Our target is the redox-sensing transcriptional repressor Rex from Actinomycetota: MANNLKIKRIPPTTVARLPLYFRCLQAIQNRNVDSISSFELAELTGHNAAQLRKDLSYLGEFGTRGVGYDVNELTHQIGKWLGVAKVRTVAIVGAGHLGQALCNYKRFSDKGFRVVAIYDNDRAKIGQEIAGVKIKNFDDFFLDASFQIDVAIIATPAESAQDVVDELVAAGVKSILNFAPTKIEVGVGVCIRNVDFLTELQIMGFHLASVDHGLSSDCCK

And we start from this 90-residue minibinder: MDPDNEVYERLARTMSRAEFVPLLLDQLERVERGISERYARRFAAAGEDDYPEIEREFAEALGRAIERHARRLRRFEAALEEERRRRRRR

A model of the two together, with the target as the first chain:
Amino acid sequence: MANNLKIKRIPPTTVARLPLYFRCLQAIQNRNVDSISSFELAELTGHNAAQLRKDLSYLGEFGTRGVGYDVNELTHQIGKWLGVAKVRTVAIVGAGHLGQALCNYKRFSDKGFRVVAIYDNDRAKIGQEIAGVKIKNFDDFFLDASFQIDVAIIATPAESAQDVVDELVAAGVKSILNFAPTKIEVGVGVCIRNVDFLTELQIMGFHLASVDHGLSSDCCK
Amino acid sequence: MDPDNEVYERLARTMSRAEFVPLLLDQLERVERGISERYARRFAAAGEDDYPEIEREFAEALGRAIERHARRLRRFEAALEEERRRRRRR
């Protein structure tokens, strides 16, 4: 809540410049450029880099010193403030504990993502609702014309994850976030990011086992 | 309505088997192409000693895809039969 109050007090002159920043960023994004320096963006907009950095600082903490801004993230955040942000649809595959927690994760909407579907093959789960989204049978994903899916999140067991991804890619999904603890292979034109959530928990388990035996552990540094 | 079969029941009210089968086969062909491309890269990166294992994994992946699509067809055919029974009762 405190960050929202800061964001609500953006100077009018900064607000007036945001549409130009947004249009320039969209053009850069359309050329598949992943990052841009404040100097480069300032030149495209006709403003100086110090002004641009100050303007963007009102919207949040962006960029890495010496590296620049993530174009996709910056474009999204400016678009959100202008009320023109494109909401990206998310399907979650796997309605176990992790999949249900991800479905309830409210910060997706802060980044312009909306969970529109959750899938599982477990008949006991199909038909139940999580956060207003009905669990559907994954076998039917390729026939589900209700949604265009921008990102699929894989929260299945390891042994089914590659088969699930093969089906999603065949149905046209281009962006995949994998939480399953296995290496997933995809073809050209599909973006995959792997999240090793379970390894992080195992590191915490090693720490707890060390404490139980009276040992110290540096895994939490 | 059975929530886990809702899609097939909807399709059976508006689509014949002759219309559904090409849709299903198109999906299977895309899945098979994706699997084939993935394994082509694995063969290209592997030594000959690994080929038998890679071939077995490839055959298993294709087999699972074919079986999944066969199951989808059986589900659609069951939904069609139920729709035919419902129409006769009308």

The site on Rex has a stretch where acidic Asp139 and Asp140 sit beside hydrophobic Phe142 and Leu143, and a helix bearing Asp163, Asp166, Glu167, Val169 and Ala170. Our binder faces it with three helices. Every structure and effect I describe is computed by a prediction model, not measured. Each design is built on the best so far, which I'll call the reference, and compared with it.

Following p.Arg84Asn, the binder is predicted to hold the target about as tightly as the reference. This position on helix 3 has no lasting contact with Rex as either residue, so its charge seems dispensable. Elsewhere, the binder's Asp4 stops resting on target Ile126, at no evident cost. We keep the starting design.

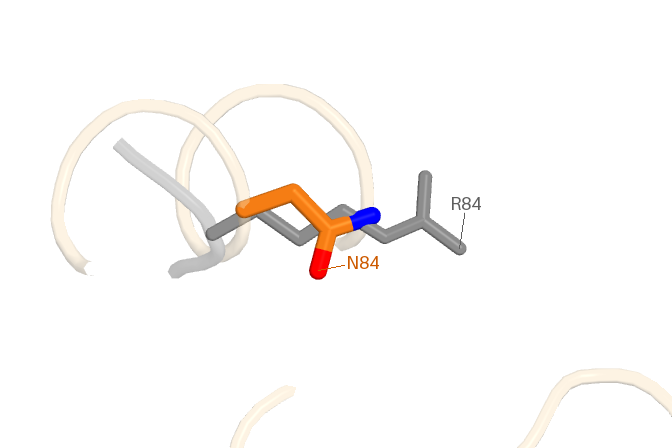
Here is p.Arg84Asn, with no target residue near enough to draw; in close-ups the old side chain is gray, the new one orange and target residues blue. Each close-up shows one of several predicted models, with close polar atoms joined by dashes; the text counts only contacts that most of the models share.

For the binder carrying p.Phe20Gln/p.Leu24Ser/p.Val31Ala, predicted association is strongly disfavored relative to the reference. All three sit on helix 2, where Phe20 lies against target Leu143, Leu24 against Phe142, and Val31 against Glu167 and Ala170. The variant cannot be placed reliably on Rex. Polar or smaller side chains probably strip away hydrophobic packing, though we can't apportion the blame.

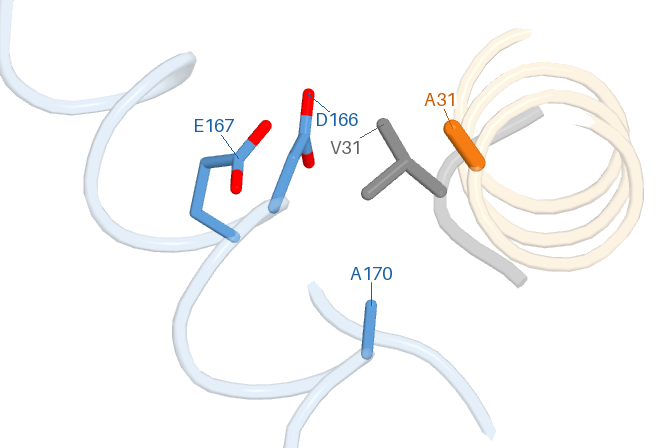
The p.Val31Ala swap is laid onto the reference pose, beside target Asp166, Glu167 and Ala170.

Next comes p.Tyr8Phe/p.Arg38Leu/p.Arg71Lys, and the prediction is a loss of affinity. In the reference, Tyr8 on helix 1 leans on target Asp140 and Leu143. Arg38 on helix 2 lies along target Gln162 and Glu185 and forms a salt bridge with Asp166, while Arg71 on helix 3 pairs with Asp139. The variant's placement is uncertain. Leucine cannot pair with an acid, which is a plausible cause, but the swaps come as a set.

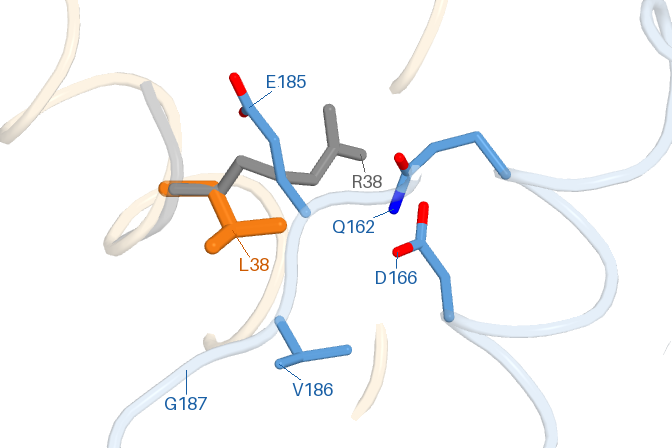
We see p.Arg38Leu with target Gln162, Asp166, Glu185, Val186 and Gly187.

With p.Ile54Leu in place, modelled binding is about the same as for the reference. One hydrophobic isomer replaces another on helix 3, and neither engages Rex steadily, so the reference stands.

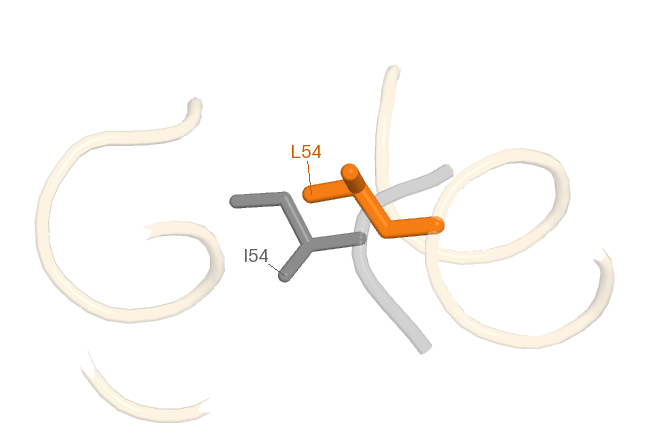
This is p.Ile54Leu, with no target residue within drawing range.

The computed effect of p.Arg30Phe/p.Arg64His/p.Arg75Lys on binding is very unfavorable. Arg30 on helix 2 rests on target Ala170 and hydrogen-bonds to its backbone. On helix 3, Arg64 and Arg75 form salt bridges with target Asp163 and Asp140, respectively. No dependable complex emerges for the variant. Phenylalanine is neutral and histidine mostly so, and I suspect this acidic surface misses the positive charge.

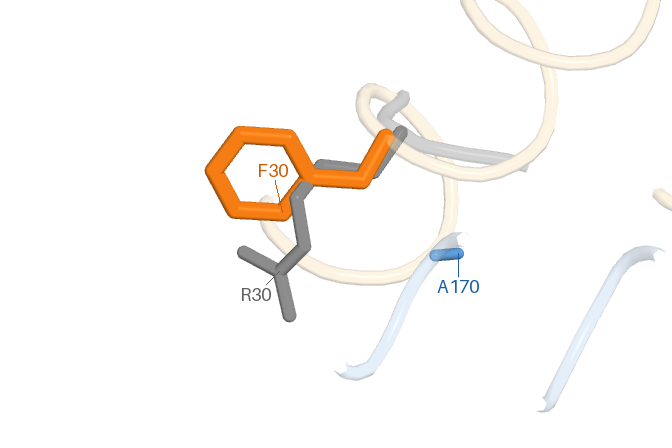
The p.Arg30Phe swap appears next to target Ala170.

Following p.Tyr8His, we expect binding about as tight as the reference's. Where tyrosine covers target Asp140 and Leu143, the smaller histidine only grazes Asp140, and the binder's Asp4 again leaves target Ile126. The large ring apparently contributes little, and we stay with the reference.

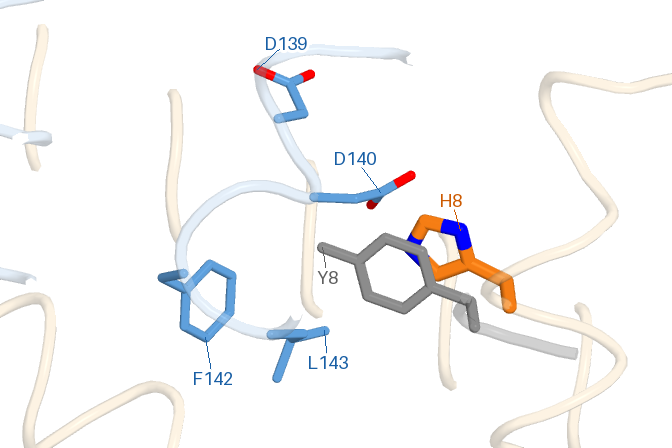
Here p.Tyr8His is drawn with target Asp139, Asp140, Phe142 and Leu143.

For the binder carrying p.Arg30Lys, predicted association is on par with the reference. Lysine still lies against target Ala170 but gives up the backbone hydrogen bond. That bond therefore looks optional, at least while a long, positive side chain remains. The reference is unchanged.

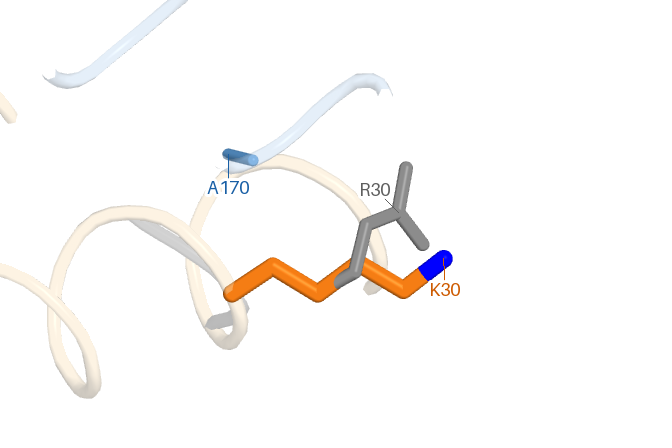
This view shows p.Arg30Lys beside target Ala170.

Take p.Leu11Ile/p.Arg38Gln/p.Arg42Gln, for which the prediction is a large loss of affinity. Leu11 on helix 1 contacts target Leu143, Arg38 pairs with Asp166, and Arg42, further along helix 2, just brushes Glu185. The model finds no convincing arrangement for the variant. Both designs that remove Arg38 have now suffered, which suggests its charge matters, although neither isolates it.

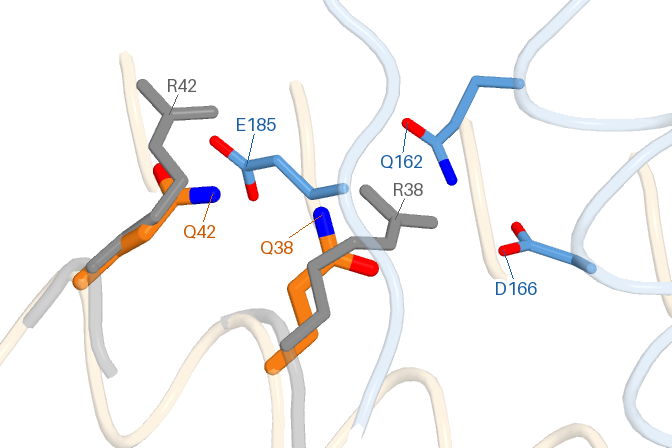
The p.Arg38Gln/p.Arg42Gln swaps are overlaid on the reference pose, with target Gln162, Asp166 and Glu185.

With p.Gly34Ile in place, modelled binding is stronger than for the reference. Glycine, on helix 2, has no side chain to offer; isoleucine reaches target Asp166, Val169 and Ala170. It probably fills a gap and buries hydrophobic surface. Elsewhere, the binder's Asp4 trades its contact with target Ile126 for a hydrogen bond to Asn137, its Glu6 pairs with target Lys134, and its Arg41 releases the backbone of target Val186. This becomes our reference.

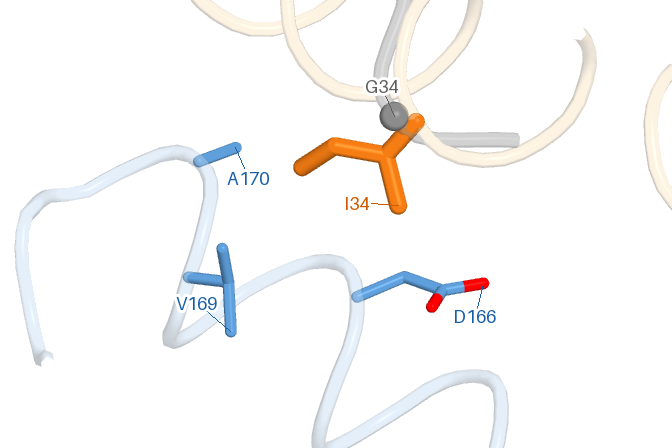
We see p.Gly34Ile with target Asp166, Val169 and Ala170.

The computed effect of p.Pro3Tyr/p.Gln27Asp/p.Arg72His is strongly unfavorable. Pro3, at the start of helix 1, touches target Gly127. Gln27 on helix 2 sits against target Phe142 and Ala170 and hydrogen-bonds to Glu167, both side chain and backbone. Arg72 on helix 3 lies on target Asp139 and Phe142, bonds to the Asp139 backbone and pairs with Glu167. The variant has no trustworthy position on Rex. Adding an acid near Glu167 while removing a positive partner could cause repulsion, but no single swap is tested here.

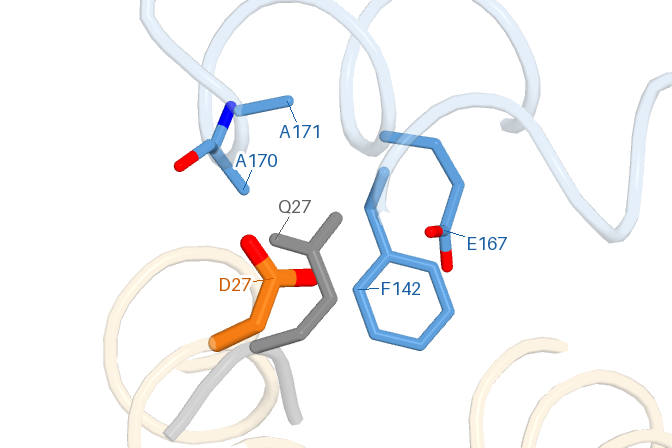
The p.Gln27Asp swap is placed on the reference pose, among target Phe142, Glu167, Ala170 and Ala171.

Following p.Arg64Leu, the binder is predicted to hold the target less tightly. Arginine lies against target Asp163 and forms a salt bridge with it, whereas leucine hardly reaches it. This lone swap gives us cleaner evidence that the site rewards positive charge, so we keep Arg64.

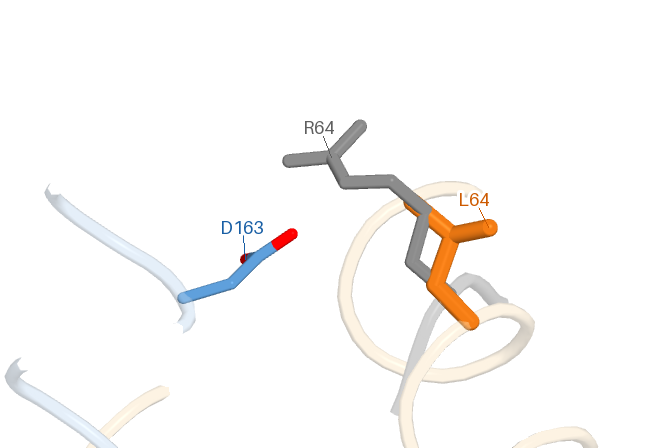
Here p.Arg64Leu is shown with target Asp163.

For the binder carrying p.Gln27His, predicted association is favored over the reference. Histidine keeps the contacts with target Phe142 and Ala170 but drops glutamine's hydrogen bonds to Glu167, and the binder's Asp4 lets go of target Asn137. The contacts alone don't explain the gain; perhaps a flat, polar ring fits better between an aromatic and an acid. We carry His27 forward.

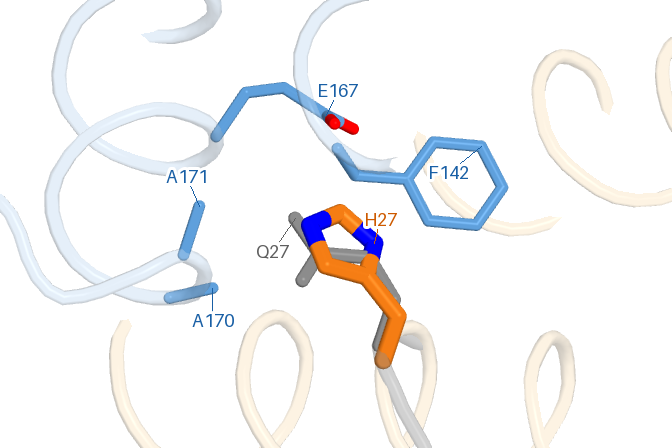
This is p.Gln27His among target Phe142, Glu167, Ala170 and Ala171.

Now p.His27Leu, where the prediction is a loss of affinity. Leucine keeps target Phe142 and Ala170 and adds Ala171, while the binder's Pro3 picks up target Ile126. So touching more residues is no guarantee. With Glu167 close by, this spot may prefer a polar ring to a purely hydrophobic group. His27 stays.

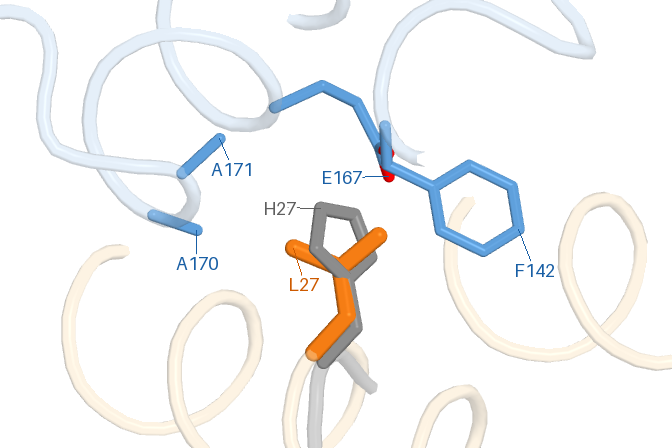
The p.His27Leu swap is drawn with target Phe142, Glu167, Ala170 and Ala171.

With p.Arg71His in place, modelled binding is about the same as for the reference. The salt bridge to target Asp139 fades to a glancing contact, while the binder's Arg42 gains one with target Glu185. Either that compensates or the original pair adds little. We keep the reference.

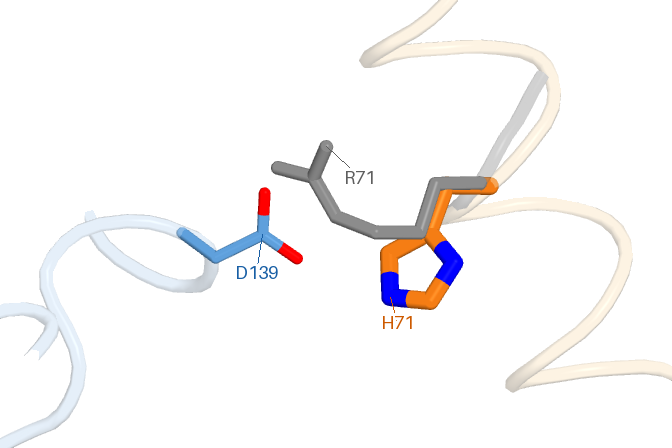
We see p.Arg71His beside target Asp139.

The computed effect of p.Leu24Ile/p.Phe58Arg/p.Arg90Asn is favorable. Ile24 rests on target Phe142, just as leucine does. Position 58 on helix 3 and position 90 at the tail make no sustained contact with Rex, before or after. Elsewhere, the binder's Pro3, Asp4 and His27 gain contacts with target Gly127, Asn137 and the Glu167 backbone, respectively, while its Arg71 and Arg75 lose their bridges to target Asp139 and Asp140. The binder may settle a little differently, but no one swap can take the credit. We adopt all three.

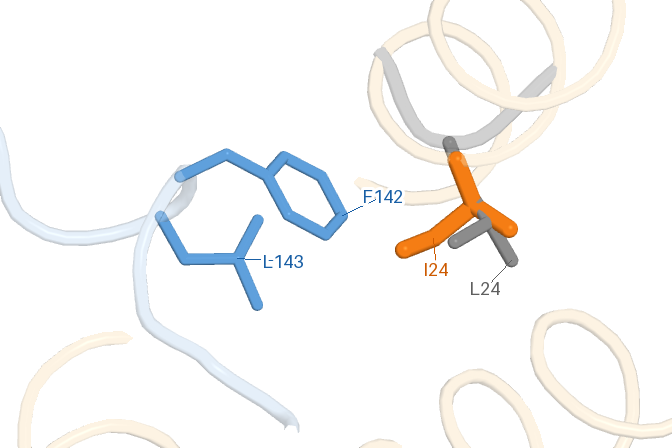
Here p.Leu24Ile appears with target Phe142 and Leu143.

That is our best design overall. It carries p.Leu24Ile/p.Gln27His/p.Gly34Ile/p.Phe58Arg/p.Arg90Asn, has a confidently modelled interface, and is predicted to bind far better than the start.

Its sequence is: MDPDNEVYERLARTMSRAEFVPLILDHLERVERIISERYARRFAAAGEDDYPEIERERAEALGRAIERHARRLRRFEAALEEERRRRRRN

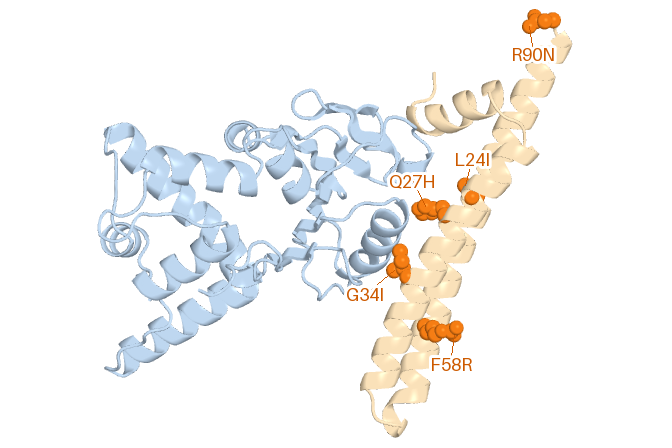
The whole final complex shows the target in pale blue, the binder in pale orange, and side chains that differ from the start as orange spheres.

So what does Rex want? The predictions favor a hydrophobic center: binder Val7, Leu11 and Phe20 on target Leu143, Ile24 on Phe142, and Val31 and Ile34 around Ala170. At binder position 27, they prefer histidine to glutamine or leucine. Around that center they favor long, positive side chains: binder Arg38 for target Asp166, Arg64 and Arg68 for Asp163, Arg68 and Arg72 for Glu167, and Arg72 and Arg75 for Asp139. Among these arginines, only Arg64 is tested alone. Binder positions 8, 30, 54, 71 and 84 tolerate the single swaps tried.

The predictions argue against glycine at binder position 34 and leucine at 27 or 64. On the less direct evidence of combined swaps, they also advise against shrinking the hydrophobic side chains or making them polar, neutralizing Arg38 or Arg72, and bringing an acid close to the target's Glu167.